Side chains at the interface of a minibinder

The surface our binder covers belongs to an isocitrate lyase/phosphoenolpyruvate mutase family protein from Sphingomonadaceae. It combines one face of a helix, a few strand residues, and loops bearing prolines, methionines and acidic side chains.

Target sequence: MTDKIAQFVKLHQPGKPLILYNIWDAGSAQVAVRAGAKAVATGSLSVAGAQGFEDGEKLPFDFALTNAKHIVSAVDVPISIDLETGYGDDAGAVGANAQLMKEAGVAGLNLEDQDLSAGGLRDVSAQAGRIKAAADTGLFINARTDLFIQTPLADHDDALAQKALERCQAYADAGAGSFFIPFAADEKSIGDICEKAVLPVNVMMMPDGLSISRLAELGVSRISYGPGPWMAAMTAFEAEALKIFGNQA

Starting binder, 64 residues: GNLSREEKREAVKVVIPLIREALKETGDHRLGMNLLMKFVAEVDHEGISDPAEVERKTRELLAR

Here is the predicted structure of the unmutated complex.
């Protein structure tokens, strides 16, 4: 367990990004590892979708934990679990849930600053408290900010990047291992954040996103694909099913 | 998939305005971006790069 956490930490190298082609279960994890994955990570939309749930902590925590155990048993690489907002009303509950994931053999967690009940983002100090509770378990915490998701694209400017950097500092002080900025697609913003962030930066690959080589040049440490791999797999599945049903004649 | 990175970038330019129109300034940017990823995966799988066909496919998907 501890060896997997140390392995996972070492994979986060600015300019030599870790590639996480997101998985949702033990089967997809095995396929990703067979294809060369050095680590695997879930995305919550994909895990929920595979089980018939909506995203947003609608999948029960016990299901997420059981799924994590199956993935850990199925592959030998480090595993990161998208724990959404942490499945807890307060920092203590988030820490307890993180401890259960650590005991299951997980190496890292995504923990996001979205406020599912109030809407918007959690206050920076409140989120830092939740990150600290999770990081105190010893897990690698990929601190996700939803600043870019919750801001119209036309407003993705230098001021927004500065707000992201302020959150990055607070989350680093709380013990986060990396900083994740999903839906940031602007080259200038990604470059500025990578240059100034106190943490390794995780970028989600966007459909109109920069190449892996360009993201590496900008100093990105981790590239993940969010729900993309799940959506691609289900698209291919549907296409073949339509051919089969359409060719019944 | 079947589209180059540049073809996917061109598809995005067609898809984004259609999603914005469908969501009508709701401010639901998470849903909008998830729909974008889903719709681009569809056109990429089918190899659809012509803007008119991207638009047609996107409107079909939005109607579901």
């Amino acid at each position: 367990m501890t060896d997997k956490i140390a392995q996972f930490v070492k994979l986060h190298q600015p300019g030599k990004p870790l590639i996480l082609y997101n998985i949702w279960d033990a089967g997809s994890a095995q396929v990703a590892v067979r294809a060369g994955a050095k680590a695997v990570a879930t995305g919550s939309l994909s895990v929920a979708g595979a089980q018939g749930f909506e995203d947003g902590e609608k999948l029960p925590f016990d299901f997420a934990l059981t799924n994590a155990k199956h993935i850990v048993s199925a592959v030998d690489v480090p595993i990161s679990i998208d724990l959404e907002t942490g499945y807890g009303d307060d920092a203590g509950a988030v820490g307890a849930n993180a401890q259960l994931m650590k005991e299951a053999g997980v190496a890292g967690l995504n923990l996001e600053d979205q406020d599912l009940s109030a809407g918007g983002l959690r206050d920076v100090s409140a989120q830092a408290g939740r990150i600290k509770a999770a990081a105190d378990t010893g897990l690698f915490i990929n601190a996700r900010t939803d600043l870019f998701i919750q801001t119209p694209l036309a407003d993705h400017d230098d001021a927004l990047a500065q707000k992201a950097l302020e959150r990055c500092q607070a989350y680093a002080d709380a013990g986060a291992g990396s900083f994740f900025i999903p839906f940031a697609a602007d080259e200038k913003s990604i470059g500025d954040i990578c240059e100034k962030a106190v943490l390794p930066v995780n970028v989600m690959m966007m459909p109109d996103g920069l190449s892996i080589s360009r993201l590496a040049e900008l100093g990105v440490s981790r590239i993940s694909y969010g729900p993309g791999p799940w959506m691609a797999a289900m698209t291919a599945f549907e296409a073949e099913a339509l051919k089969i049903f359409g060719n019944q004649a | 998939g079947n589209l180059s990175r540049e073809e996917k970038r061109e598809a995005v330019k067609v898809v984004i305005p259609l999603i914005r129109e469908a969501l009508k300034e709701t401010g639901d940017h998470r849903l909008g971006m998830n729909l974008l990823m889903k719709f681009v995966a569809e056109v990429d799988h089918e190899g659809i790069s012509d803007p008119a066909e991207v638009e047609r496919k996107t409107r079909e998907l939005l109607a579901r």

All structures and outcomes here are computed, so every change in binding is a prediction rather than a measurement. Each trial makes one substitution in the best design so far and is compared with that design.

Q: Binder M33, in helix 2, rests against target F183. Does M33V cost us any predicted binding?

A: Yes, binding is predicted to fall, and the variant cannot be placed reliably on the target. Valine is probably too short to reach the aromatic ring. We keep M33.

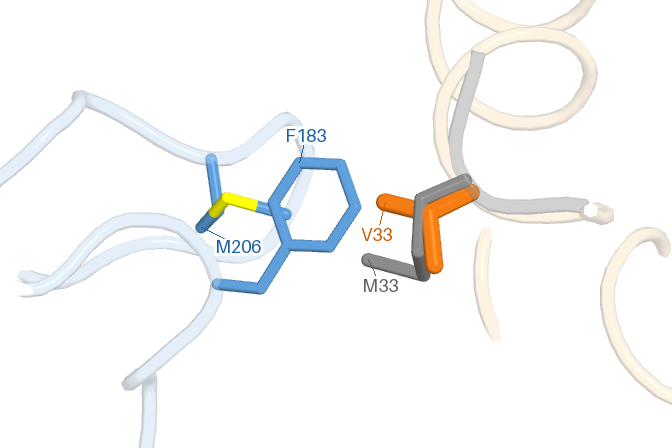
M33V is laid onto the earlier design's pose, with the old side chain gray, the new one orange, and target F183 and M206 blue. The close-ups each come from a single predicted structure, whose polar contacts are dashed; a bond that most other predictions lack is treated as absent in the text.

Q: Binder R9, in helix 1, lies against target D208 and hydrogen-bonds to its backbone. Does R9Y raise predicted binding?

A: It doesn't; it lowers it. No dependable pose emerges, but tyrosine presumably cannot reproduce arginine's flexible reach to the backbone or its charge beside an acidic residue. R9 stays.

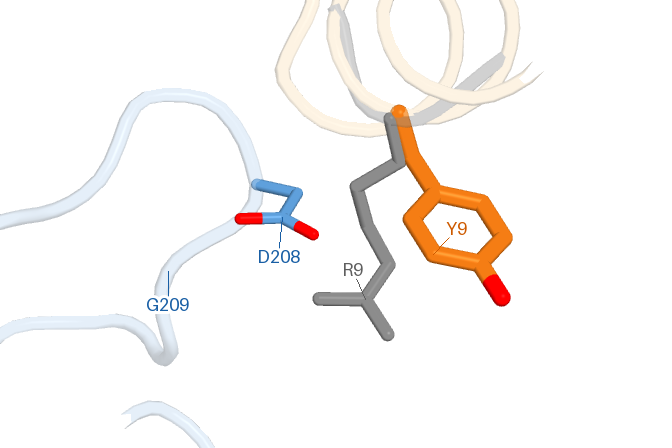
R9Y is laid onto the earlier design's pose beside target D208 and G209.

Q: Binder R30, in helix 2, forms a salt bridge with target D146, hydrogen-bonds to Q114 and touches I149, close to the target's positive R144. Is R30I a help, a hindrance, or neither?

A: A predicted hindrance, with the binder's placement uncertain. Losing the polar partners probably outweighs any relief from charge repulsion, so we keep R30.

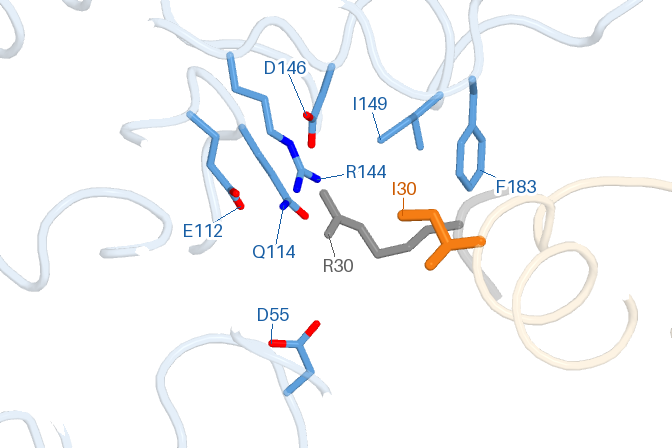
R30I is shown among target residues including Q114, R144, D146 and I149.

Q: Binder E42, in helix 2, touches target T235 near the similarly charged E238. Does E42D cost us anything?

A: Yes, predicted binding is lost, and no trustworthy pose shows why. Aspartate keeps the charge but is shorter and less favorable in a helix, either of which might matter. E42 stays.

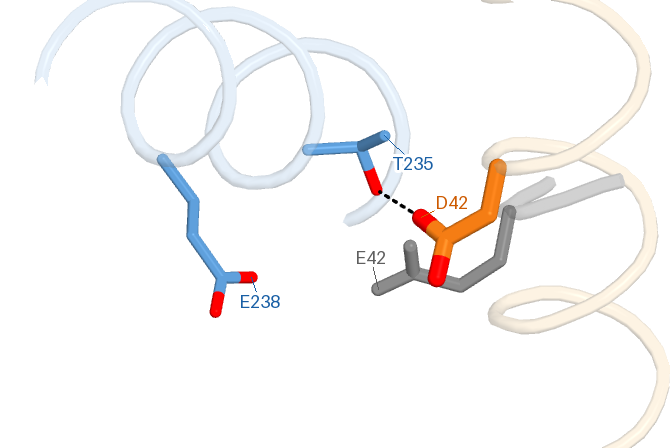
E42D is shown beside target T235 and E238.

Q: Binder A41, in helix 2, only grazes target T235. Would you say A41H raises predicted binding?

A: It doesn't; it lowers it, and the pose is unresolved. A rigid imidazole ring may fit awkwardly against the target helix. We keep A41.

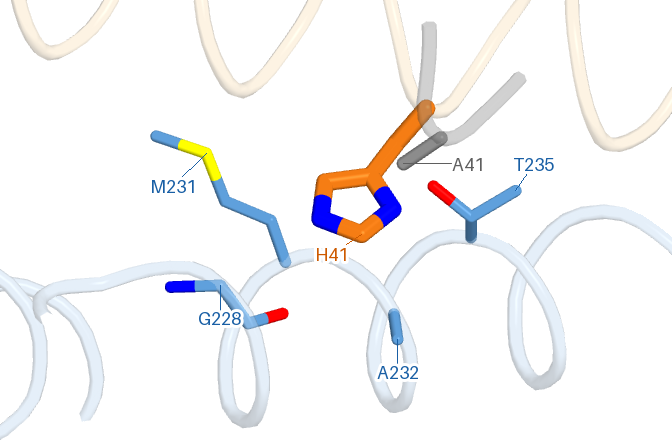
A41H is shown with target G228, M231, A232 and T235.

Q: Binder V40, in helix 2, sits against target P207. What is your verdict on V40W: help, hindrance, or neither?

A: A hindrance to predicted binding. Without a reliable pose, we can only infer that tryptophan is too bulky for the space beside the proline. V40 stays.

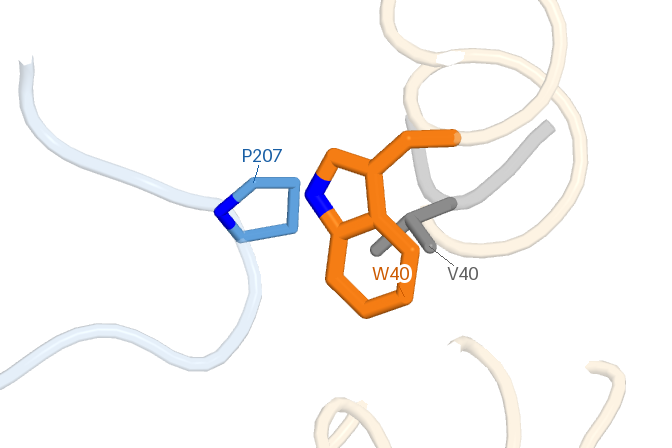
V40W is shown next to target P207.

Q: Back to binder A41 and its light touch on target T235. Does A41E cost us any binding?

A: No cost; predicted binding holds. Glutamate lies against target A232 and T235, but the price of partly burying a charge may cancel the added contact. With no clear gain, we keep alanine.

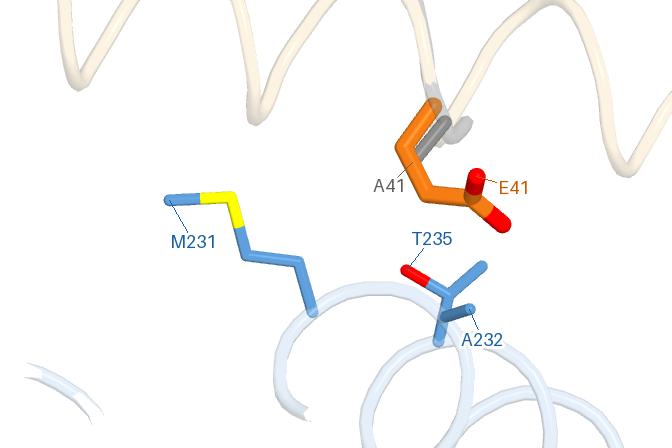
A41E is shown with target M231, A232 and T235.

Q: Binder I16, in helix 1, has no consistent contact with the target. Does I16R raise predicted binding?

A: It does, by a large margin. Arginine forms a salt bridge with target D208, and its length and charge probably let it engage a loop residue that isoleucine could not. I16R is carried forward in the best design so far.

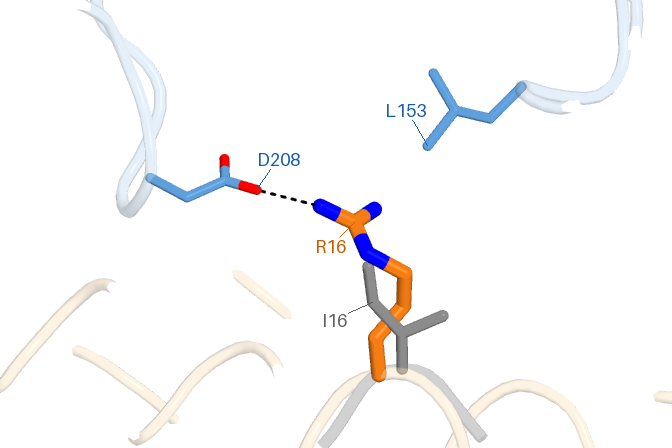
I16R is shown with target L153 and D208.

Q: Binder H45, in helix 2, leans on target T235 and A236. Does H45R help, hinder, or do neither?

A: It hinders predicted binding severely, and the complex has no dependable arrangement. These small, uncharged target residues may suit a compact ring better than a long, charged chain. H45 stays.

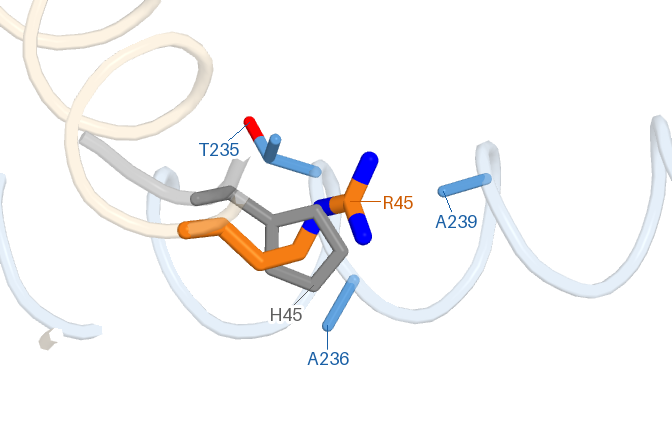
H45R is shown with target T235, A236 and A239.

Q: Binder H29, in helix 2, contacts P152 in a target loop. Do we pay anything for H29Y?

A: No; predicted binding is about the same. Tyrosine also rests on target P152, so one ring seems to stand in for another. We leave H29 in place.

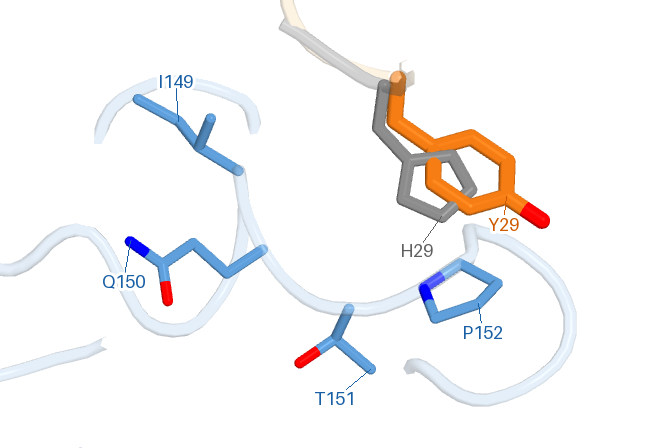
H29Y is shown beside target I149, Q150, T151 and P152.

Q: Take binder H29 again, still against target P152. Does H29Q raise predicted binding?

A: It does. Glutamine only brushes target I149, T151, P152, L153 and F183, while elsewhere binder L36 gains contact with target P207. A flexible side chain may let the binder settle better than either ring does, though these light contacts do not clearly explain the gain. We carry H29Q forward.

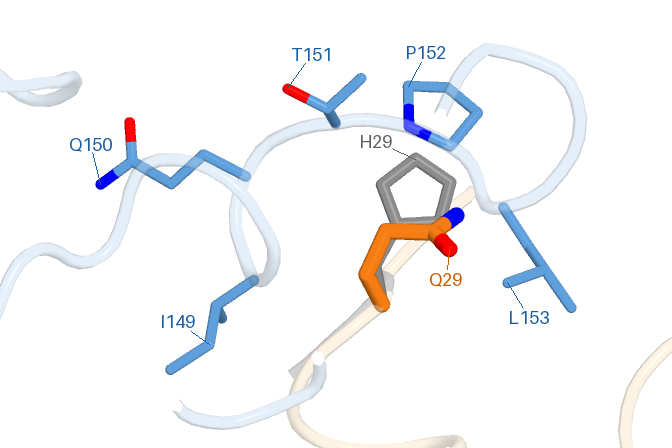
H29Q is shown beside the target stretch from I149 to L153.

Q: Binder A41 now skims target M231, A232 and T235. Your verdict on A41I: help, hindrance, or neither?

A: A help to predicted binding. Isoleucine fits against target G228, M231, A232 and T235. It probably fills this shallow, largely nonpolar patch without glutamate's charge or histidine's polar ring, although those were tried in an earlier design. A41I joins the best design so far.

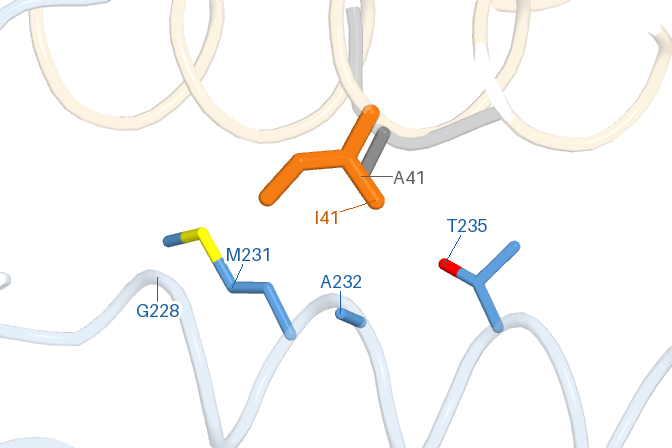
A41I is shown with target G228, M231, A232 and T235.

Q: Binder E42 still meets target T235, close to the negative E238. Does E42K cost us anything?

A: No cost; predicted binding holds. Lysine forms a salt bridge with target E238, and binder R30 regains its hydrogen bond to target Q114. These bring no clear benefit, perhaps because water competes for the same groups. E42 stays.

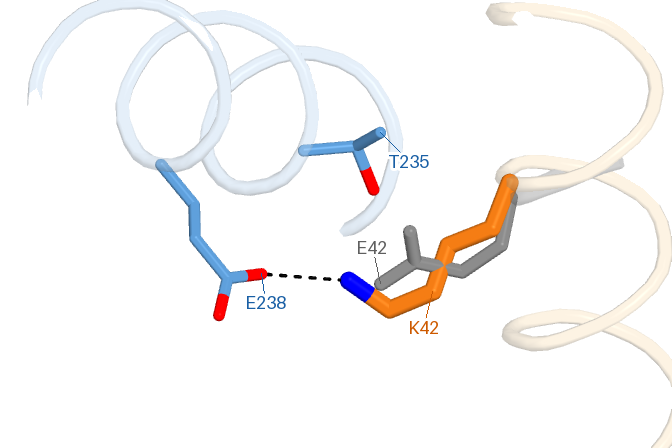
E42K is shown beside target T235 and E238.

Q: From that same binder glutamate, against target T235 and near E238, does E42F raise binding?

A: It doesn't; predicted binding is flat. Phenylalanine scarcely reaches target T235, while binder Q29 settles against target P152 and binder R30 hydrogen-bonds to target Q114. Charge seems to matter little here, so aspartate's earlier loss may reflect its length or poor helix preference. We keep E42.

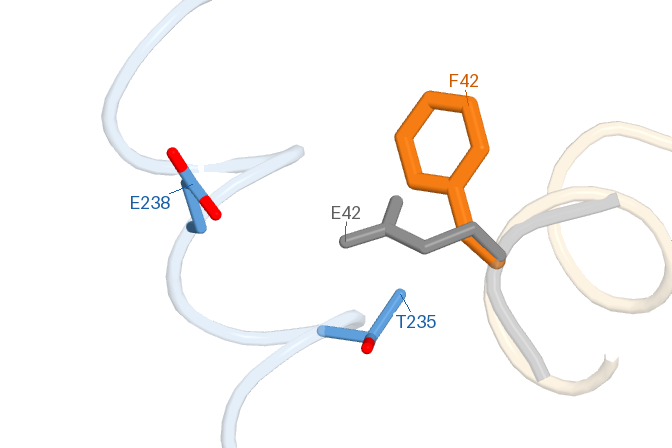
E42F is shown beside target T235 and E238.

Q: Binder K38, in helix 2, lies along target M231. Is K38Y a help, a hindrance, or neither?

A: A hindrance to predicted binding. Tyrosine still touches target M231, and binder E42 gains a hydrogen bond to target T235, so the contacts do not explain the loss. K38 stays.

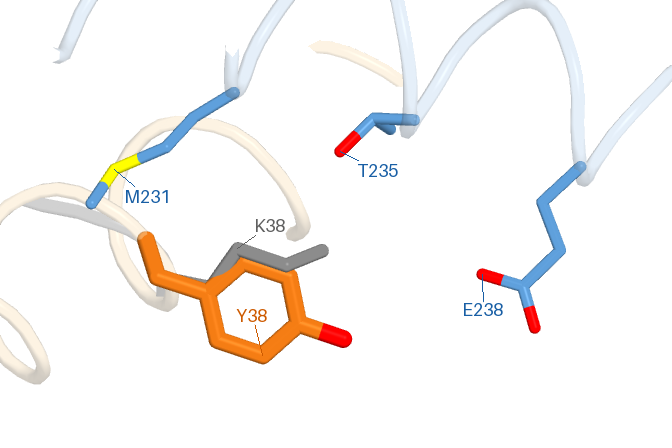
K38Y is shown with target M231, T235 and E238.

The best design overall carries I16R, H29Q and A41I. Its interface is modelled with confidence, and its predicted binding is far better than that of the start.

Final sequence: GNLSREEKREAVKVVRPLIREALKETGDQRLGMNLLMKFVIEVDHEGISDPAEVERKTRELLAR

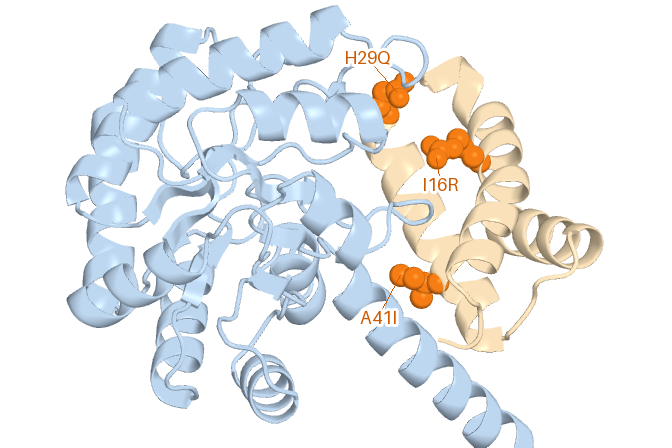
The whole final complex shows the target in pale blue and the binder in pale orange, with side chains that differ from the start as orange spheres.

So what does this target want from a binder? At the target's P207 and D208 loop, the predictions favor arginines at binder positions 9 and 16, for the backbone and the carboxylate respectively, with binder V12, L36, M37 and a compact V40 around the proline. They also favor binder R30 paired with target D146, the long nonpolar M33 reaching target F183, and glutamine over a ring at binder position 29.

Along the target helix, they favor a medium-sized hydrophobic side chain at binder position 41, flanked by K38 and H45, while position 42 accepts glutamate, lysine or phenylalanine. In the binder, they argue against shortening M33 to valine, replacing R9 or R30 with the uncharged residues tried, and placing tyrosine at 38, tryptophan at 40, histidine at 41, aspartate at 42 or, especially, arginine at 45.